A binder for this site on dynein light chain roadblock had to satisfy several kinds of chemistry within a small area. Nonpolar side chains lay beside polar and charged ones, and a strand offered backbone groups that needed well-aligned hydrogen-bond partners. The problem was to cover the nonpolar surface without crowding it or burying polar groups unpaired.

The target sequence was: MRDLPDNKAEVEETLKRIQSHKGVIGTMVVNAEGIPIRTTLDNSTTVQYAGLLHQLTMKARSTVRDIDPQNDLTFLRIRSKKHEIMVAPDKEYLLIVIQNPCE

The starting binder, a nanobody, was: QVQLQESGGGLVQAGGSLRLSCAASGRISDDTVMGWFRQAPGKEREFVAAVNVSDGSTYNADSVKGRFTISRDNAKNTVSLQMNSLKPEDTAVYYCAAFRLNKEPGEIYVYWGQGTQVTVSS

A model of the two together, with the target as the first chain:
Amino acid sequence: MRDLPDNKAEVEETLKRIQSHKGVIGTMVVNAEGIPIRTTLDNSTTVQYAGLLHQLTMKARSTVRDIDPQNDLTFLRIRSKKHEIMVAPDKEYLLIVIQNPCE
Amino acid sequence: QVQLQESGGGLVQAGGSLRLSCAASGRISDDTVMGWFRQAPGKEREFVAAVNVSDGSTYNADSVKGRFTISRDNAKNTVSLQMNSLKPEDTAVYYCAAFRLNKEPGEIYVYWGQGTQVTVSS
Repeated sequence: MRDLPDNKAEVEETLKRIQSHKGVIGTMVVNAEGIPIRTTLDNSTTVQYAGLLHQLTMKARSTVRDIDPQNDLTFLRIRSKKHEIMVAPDKEYLLIVIQNPCE
Repeated sequence: QVQLQESGGGLVQAGGSLRLSCAASGRISDDTVMGWFRQAPGKEREFVAAVNVSDGSTYNADSVKGRFTISRDNAKNTVSLQMNSLKPEDTAVYYCAAFRLNKEPGEIYVYWGQGTQVTVSS
């Protein structure tokens, strides 16, 4: 129950806008506990990525705060040979986008 | 609806082993992912391990990699977590979870068990 967003229509519109951009492979929404709640990818990929990226994001947030306690993480971008993964914290959720690398 | 029942928790000394089991009742779809999360007192629930029910692929959180092994028995609709080389920081309530994808509109439904306590004494 609490894993379902109260603002489902807003989330759906945001995901549609992101998915329309060139190079976007997939998107997902993950809650504060690392549980995926929305996805455009297959279930197995979604659960795996959600768990891994949530843990990485929490560590990145901790690092930003340890460097400057009055700061907070607003955006995390991970570029690899095959993909670019973007994680945007939004309130209690993480918006995650997987896309082709930018050129 | 999916109902999940965990078993196998208990008290064990550091360095010991336990095997958790999770029995699922109800319909299990081909794309179901089952896994384990844990929650220590005063902390948020965290991912431990998961397995894709259809193809058996698995993955683990870094904190348990090399020590915990998740496996499935589709004939019995069960998933097990073999926990070796246990440490006091592994003390937590362990929850079985099942993730189902409703492809339209791309929603994930999560089903939780009641949890089983694992206590690792130093």

Every structure and outcome here was computed, with effects on binding inferred from models of the complex and not measured. Residues are numbered sequentially along each chain, not by an antibody scheme, and every mutation was in the binder.

In the starting model, the binder's CDR3 loop ran along the target's Ile37 to Thr39 strand and reached the neighboring Ile35 and Pro36. CDR1 and CDR2 faced the target helix carrying Asn43, Ser44, Val47 and Gln48, while framework residues met the target's Glu33 and Ile35.

Round 1 changed valine 33 to leucine, serine 57 to histidine, leucine 101 to aspartate and glycine 106 to phenylalanine. The modelled interaction became much weaker, and no reliable binding arrangement emerged. In CDR1, Val33 had rested against the target's Asn43, Ser44 and Val47, while Ser57 in CDR2 only grazed Ser44. In CDR3, Gly106 had hydrogen-bonded to the target strand and Leu101 had touched the target's Asp42, which an aspartate might repel. No single cause could be identified.

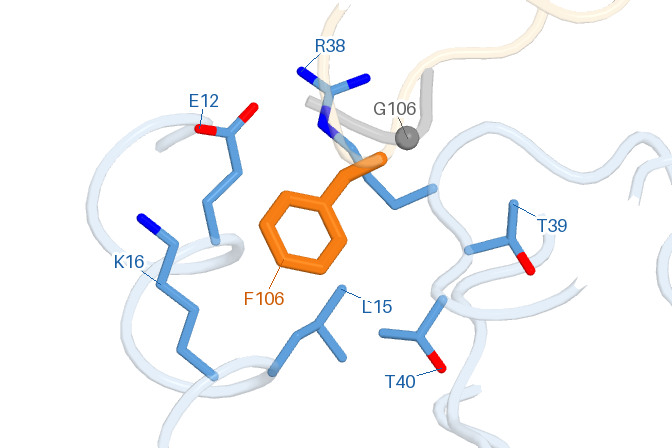
Glycine 106 to phenylalanine near target Glu12, Leu15, Lys16 and Thr39, with the old side chain gray, the new one orange and target residues blue. In every panel, a dashed line is a polar contact in that particular model; some don't hold up in repeat predictions, and the text doesn't count them.

Round 2 combined threonine 32 to valine, tyrosine 59 to asparagine, glycine 106 to tyrosine and isoleucine 108 to leucine. The predicted interaction weakened. Position 32 stayed peripheral, and Asn59 in CDR2 kept the target's Gln48 but lost Val47. Tyr106 gave up the backbone hydrogen bond to target Thr39, the binder's Pro105 lost its bond to Arg38, and Leu108 traded side-chain contact with target Ile37 for Thr46. CDR3 seemed to sit less well along the strand.

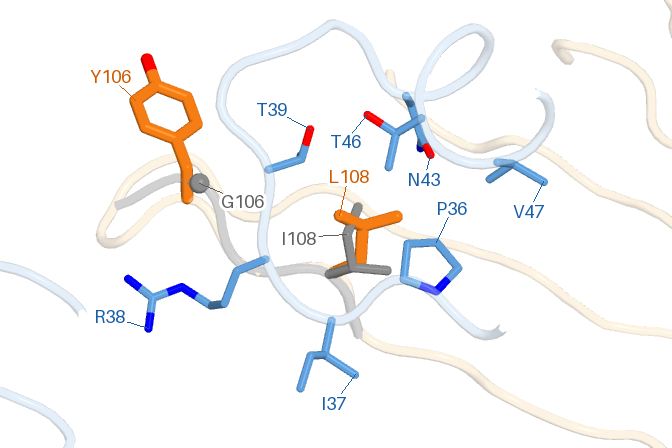
Isoleucine 108 to leucine and glycine 106 to tyrosine, beside target Pro36 to Thr39 and Thr46.

Round 3 took leucine 101 to tyrosine and isoleucine 108 to phenylalanine. A far weaker modelled interaction resulted, with no dependable placement of the nanobody. Leu101 had lain against the target's Thr39, Asp42 and Asn43, and Ile108 against Pro36, Ile37 and Thr39. Rigid rings may have been too bulky for one or both spaces.

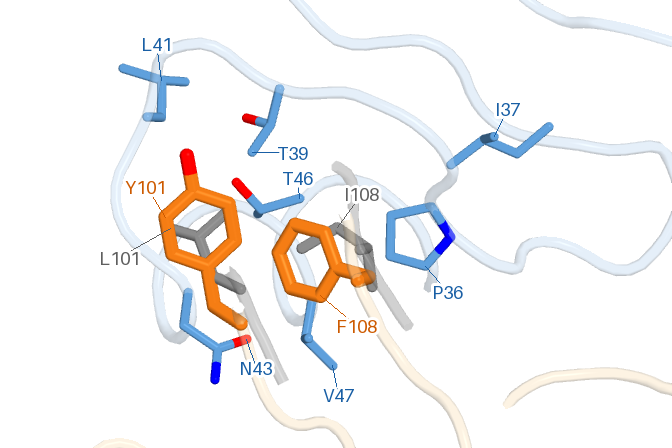
Isoleucine 108 to phenylalanine and leucine 101 to tyrosine, near target Pro36, Ile37, Thr39 and Asn43.

In round 4, aspartate 31 went to histidine and phenylalanine 99 to serine. The modelled interaction was much weaker, and its geometry uncertain. Both original residues had hydrogen-bonded to target Asn43 through their backbones. Phe99, in CDR3, had also covered the target's Ile35, Pro36 and Val47, a nonpolar patch that a small polar serine would probably leave exposed.

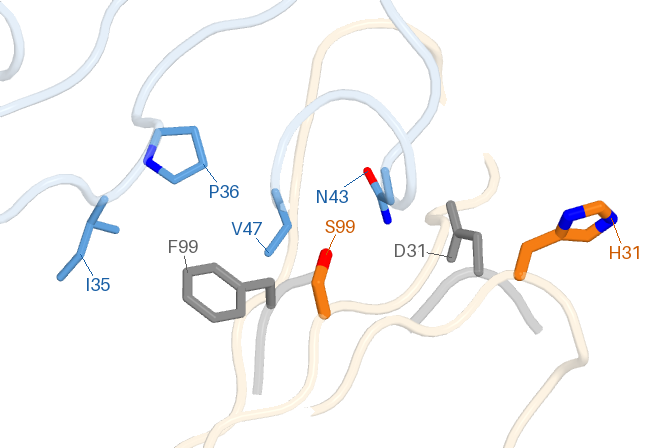
Phenylalanine 99 to serine and aspartate 31 to histidine, with target Ile35, Pro36, Asn43 and Val47.

Round 5 paired tyrosine 59 to phenylalanine with isoleucine 108 to valine. The modelled interaction grew stronger, and this pair became the running best. Phe59 retained the target's Gln48 but not Val47. Val108 kept its contacts with target Pro36 and Ile37, including the backbone hydrogen bond, and let go of Thr39. Lost contacts hardly explained a gain, although valine preserved the beta branching that suits an extended backbone.

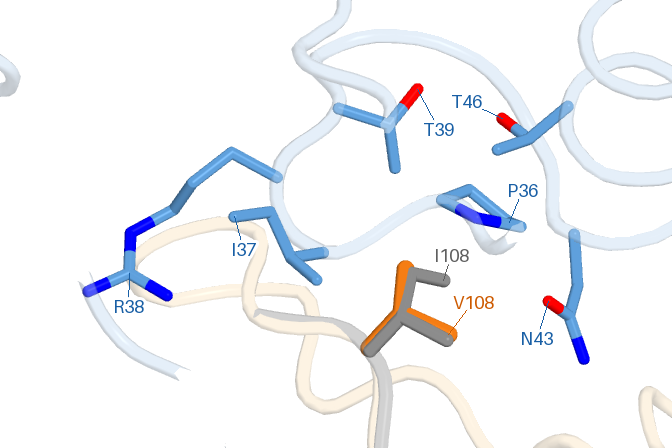
Isoleucine 108 to valine beside target Pro36, Ile37 and Thr39.

Round 6 brought valine 33 to methionine, arginine 100 to serine, glutamate 107 to aspartate and valine 108 to leucine. The predicted interaction fell off sharply, leaving no trustworthy arrangement to inspect. In CDR3, Arg100 had only brushed the target's Asn43, and Glu107 had lain against Arg38. Both valines had been in close contact with the target, so their longer replacements may have crowded it.

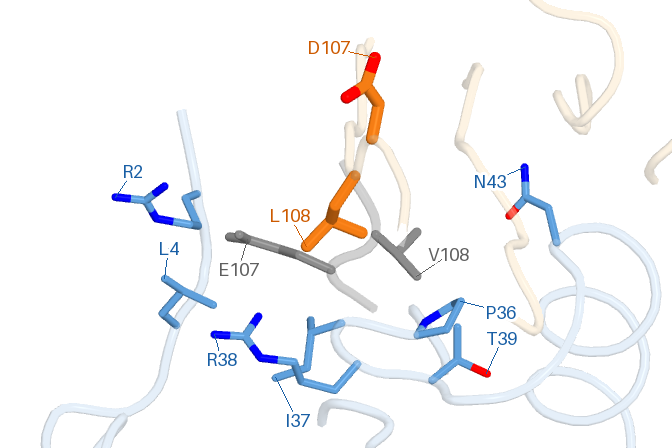
Valine 108 to leucine and glutamate 107 to aspartate, laid onto the earlier design's pose near target Pro36, Ile37 and Arg38.

Round 7 changed aspartate 31 to serine and valine 33 to leucine, both in CDR1. This greatly weakened the modelled interaction, and the nanobody's position was unresolved. Leucine may have fitted poorly against the target's Asn43, Ser44 and Val47. Alternatively, Asp31 may have helped shape the loop for its backbone bond to target Asn43.

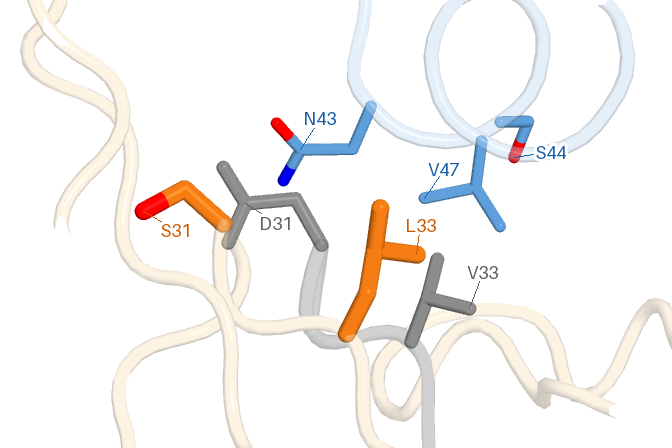
Valine 33 to leucine and aspartate 31 to serine, facing target Asn43, Ser44 and Val47.

With arginine 100 to glycine and glycine 106 to glutamate, round 8 gave a weaker modelled interaction. Glu106 kept the backbone bond to target Thr39, added one to Arg38 and touched Thr40, while the binder's Val108 also reached Arg38. However, the binder's Asn52 and Leu101 lost packing against target Ser44 and Thr39, respectively. Gly100 remained marginal to the interface but may have made the loop more flexible.

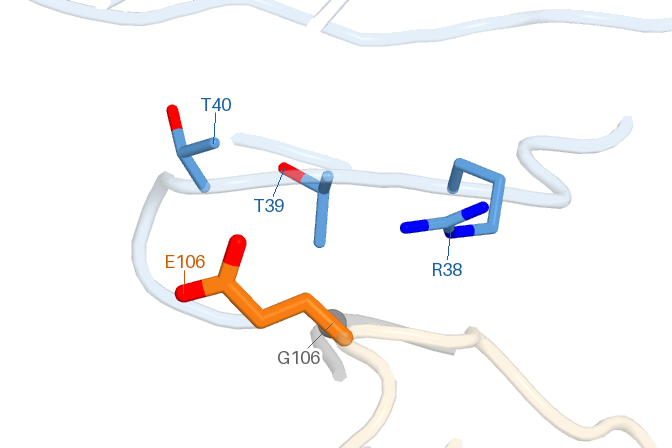
Glycine 106 to glutamate beside target Arg38, Thr39 and Thr40.

Round 9 tried phenylalanine 99 to leucine with glutamate 107 to leucine. The modelled interaction weakened severely, and the complex could not be placed with confidence. Glu107 had lain against target Arg38, and its replacement removed a complementary charge. Leu99 was still hydrophobic, but perhaps lacked the breadth to span the target's Ile35, Pro36 and Val47.

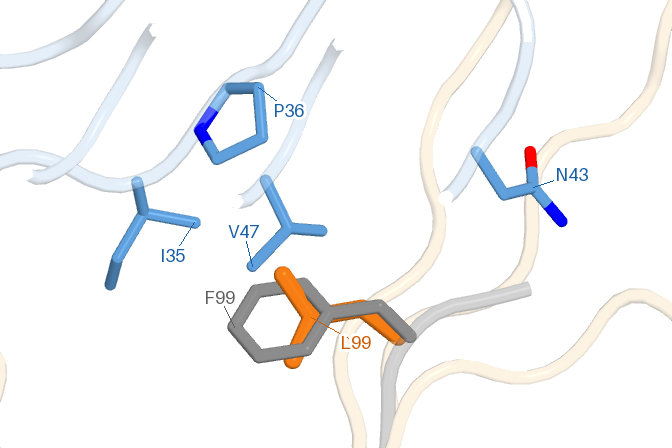
Phenylalanine 99 to leucine among target Ile35, Pro36, Asn43 and Val47.

Round 10 combined asparagine 52 to aspartate, phenylalanine 59 to tyrosine, arginine 100 to glutamate and valine 108 to phenylalanine. Again the predicted interaction was far weaker, without a credible bound structure. Asn52 had hydrogen-bonded to target Ser44, and the two new acids made the binding face more negative. As in round 3, a ring at 108 may have crowded the target's Pro36 and Ile37.

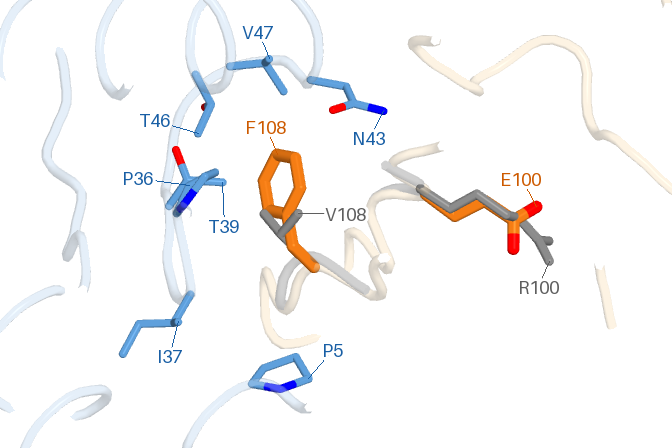
Valine 108 to phenylalanine and arginine 100 to glutamate, near target Pro36, Ile37, Thr39 and Asn43.

Round 11 changed phenylalanine 59 to tyrosine and phenylalanine 99 to proline. The modelled interaction lost much of its strength, and no clear pose remained. Tyr59 had been accommodated in the starting design, making proline the likelier cause. It removed the ring from the target's nonpolar patch and restricted a backbone that had hydrogen-bonded to target Asn43.

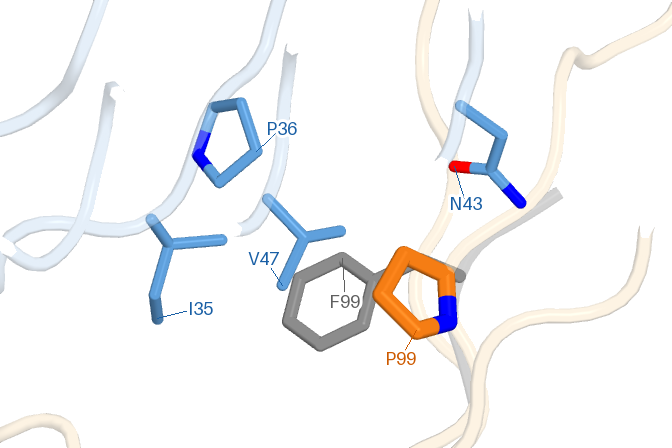
Phenylalanine 99 to proline, with target Ile35, Pro36, Asn43 and Val47.

In round 12, arginine 100 became asparagine and valine 108 became leucine. The modelled interaction was markedly weaker. Leu108 kept its backbone bond to target Ile37, but its side chain left that residue for Thr46, as in round 2. Asn100 made little contact. Elsewhere, the binder's Tyr109 reached target Arg2, but framework Arg45 lost its salt bridge to target Glu33 and Leu101 lost Asp42, suggesting a wider shift.

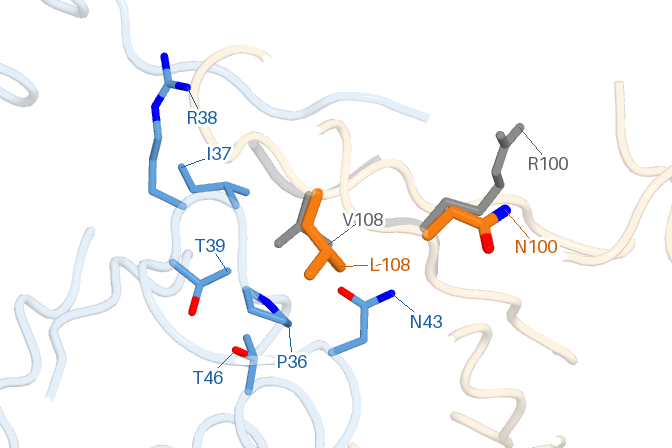
Valine 108 to leucine and arginine 100 to asparagine, near target Pro36, Ile37, Asn43 and Thr46.

Round 13 introduced proline 105 to leucine and glutamate 107 to lysine. The modelled interaction strengthened, and both mutations joined the running best. Leu105, in CDR3, only skimmed the target's Arg38. Lys107 lay against that arginine as glutamate had, despite now bringing a like charge close to it. The contacts did not account for the gain, though removing proline may have let the loop relax.

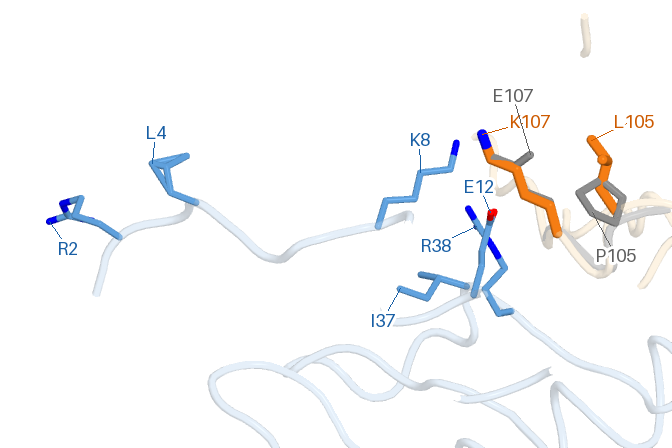
Glutamate 107 to lysine and proline 105 to leucine, near target Lys8, Glu12 and Arg38.

Round 14 made two conservative mutations, lysine 107 to arginine and valine 110 to isoleucine. The predicted interaction got weaker. Arg107 formed a salt bridge with target Glu12 while remaining close to the positive Arg38, and Ile110, in CDR3, touched target Ile35 as valine had. The contacts offered no clear reason, and the added salt bridge did not ensure a gain.

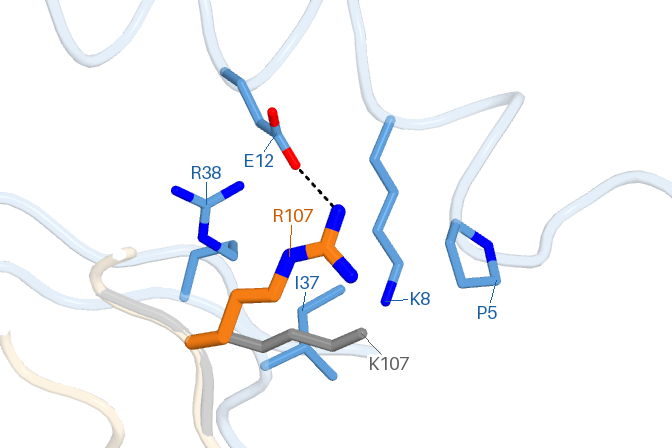
Lysine 107 to arginine among target Lys8, Glu12 and Arg38.

Round 15 changed phenylalanine 99 to isoleucine and leucine 101 to tyrosine. The modelled interaction was far weaker, with no convincing docking. Isoleucine may have covered the target's Ile35, Pro36 and Val47 less fully, and tyrosine may have been awkward beside Thr39, Asp42 and Asn43. A ring at 101 evidently did not replace the one at 99.

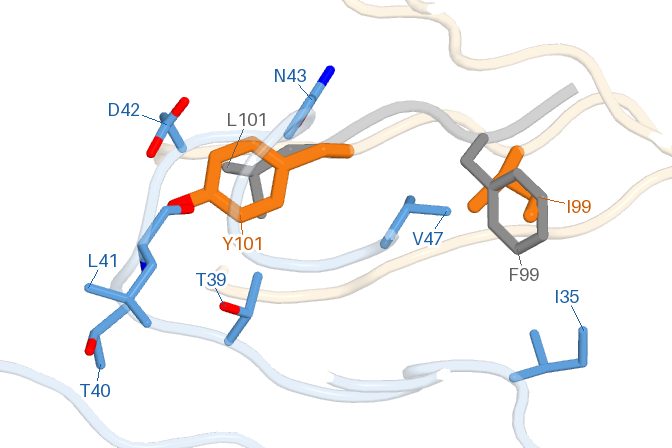
Leucine 101 to tyrosine and phenylalanine 99 to isoleucine, near target Ile35, Thr39, Asp42, Asn43 and Val47.

Round 16 combined threonine 32 to leucine, asparagine 52 to serine, glycine 106 to methionine and valine 110 to serine. The result was a stronger modelled interaction and a new running best. Met106 preserved the backbone bond to target Thr39 and reached Glu12, Leu15 and Lys16 on an adjacent helix, a space its flexible, nonpolar chain plausibly suited. The binder's Phe47 also gained contact with target Gly51. Leu32 stayed peripheral, Ser52 lost the hydrogen bond to target Ser44, and Ser110 largely withdrew from Ile35. Methionine was the most appealing explanation, but was never tested alone.

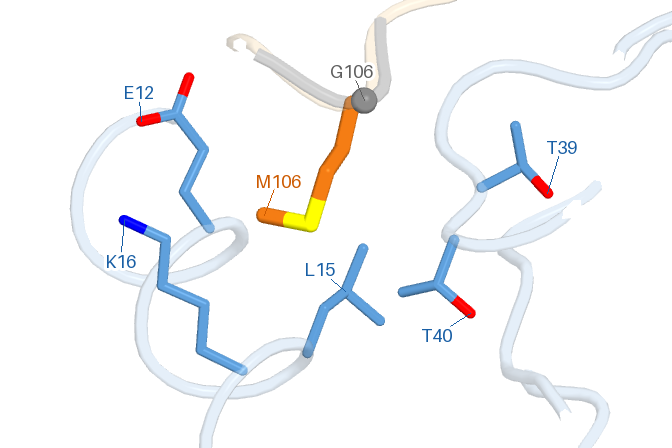
Glycine 106 to methionine with target Glu12, Leu15, Lys16 and Thr39.

Round 17 took phenylalanine 99 to leucine and serine 110 to glutamate. The modelled interaction became much weaker. Leu99 touched the target's Ile35 and Pro36 but lost Val47 and the backbone bond to Asn43, while Glu110 put a charge against nonpolar Ile35. The binder's Asp30, Ser52 and Asp55 gained hydrogen bonds to target Asn43 or Ser44, but these apparently did not offset the packing lost, which extended to its Val33, Phe47 and Leu101.

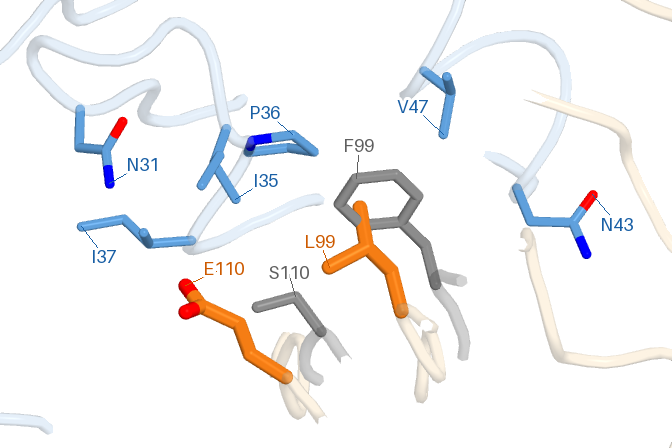
Phenylalanine 99 to leucine and serine 110 to glutamate, near target Ile35, Pro36, Asn43 and Val47.

Round 18 changed leucine 32 to threonine, phenylalanine 59 to threonine, leucine 101 to glutamate and lysine 107 to tryptophan. The predicted interaction weakened. Thr32 remained peripheral, Thr59 hydrogen-bonded to target Gln48 and touched Leu52, and Trp107 lay against target Lys8 and Arg38 without lysine's repulsion. Glu101 bonded to the backbone of target Asn43, but lost Thr39 and sat beside the acidic Asp42, which may have outweighed those gains.

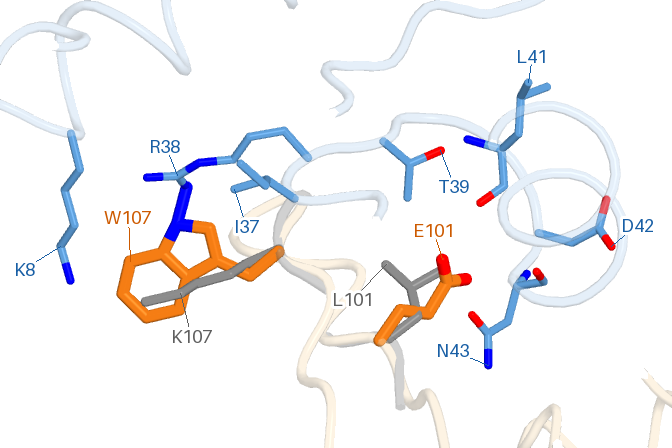
Leucine 101 to glutamate and lysine 107 to tryptophan, near target Lys8, Arg38, Thr39, Asp42 and Asn43.

Round 19 paired leucine 101 to lysine with methionine 106 to serine. The modelled interaction was greatly weakened. Lys101 hydrogen-bonded to the backbone of target Leu41 but lost Asp42. Ser106 kept the backbone bond to target Thr39 while surrendering methionine's side-chain contacts, including those with Glu12, Leu15 and Lys16. Losing nonpolar packing at both positions was the probable cost.

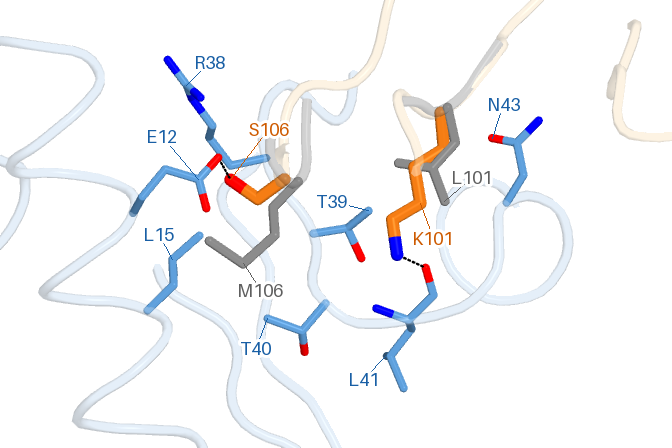
Methionine 106 to serine and leucine 101 to lysine, near target Glu12, Leu15, Thr39 and Leu41.

The best design overall came from round 16 and carried Leu32, Ser52, Phe59, Leu105, Met106, Lys107, Val108 and Ser110. Its interface was confidently modelled, and its predicted interaction was far stronger than the starting design's.

Its sequence was: QVQLQESGGGLVQAGGSLRLSCAASGRISDDLVMGWFRQAPGKEREFVAAVSVSDGSTFNADSVKGRFTISRDNAKNTVSLQMNSLKPEDTAVYYCAAFRLNKELMKVYSYWGQGTQVTVSS

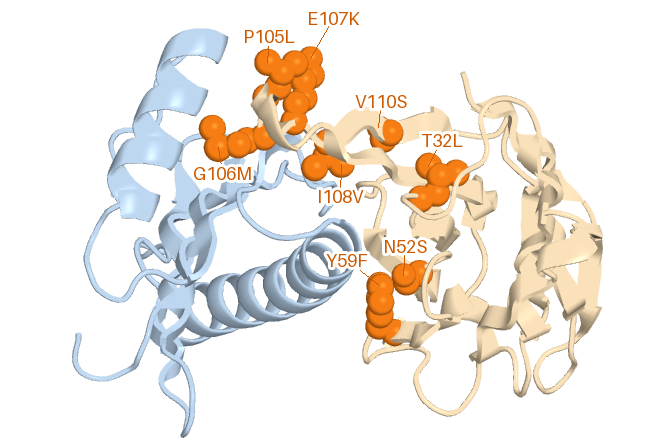
The whole final complex, with the target pale blue, the binder pale orange and side chains that differ from the start as orange spheres.

The predictions favored a binder whose CDR3 backbone hydrogen-bonded to the target's Ile37, Arg38 and Thr39, with well-fitted nonpolar side chains around it. These were phenylalanine at 99 over target Pro36 and Val47, leucine at 101 against Thr39 and Asp42, valine at 108 beside Pro36 and Ile37, and methionine at 106 reaching Leu15. Outside CDR3, they favored Asp31 and a compact Val33 at target Asn43, and Phe59 against Gln48. Framework Phe37 and Trp112 covered target Ile35, and Arg45 paired with Glu33. Lysine was accepted at 107, and small serines at 52 and 110.

The predictions disfavored designs that replaced Phe99 or Arg100, lengthened Val33, or put a charge or ring at 101, a ring at 106, or leucine or phenylalanine at 108. Because mutations always came in groups, each preference remained an inference. Across the run, extra hydrogen bonds or salt bridges did not reliably strengthen the modelled interaction, least of all when close nonpolar packing was lost alongside them.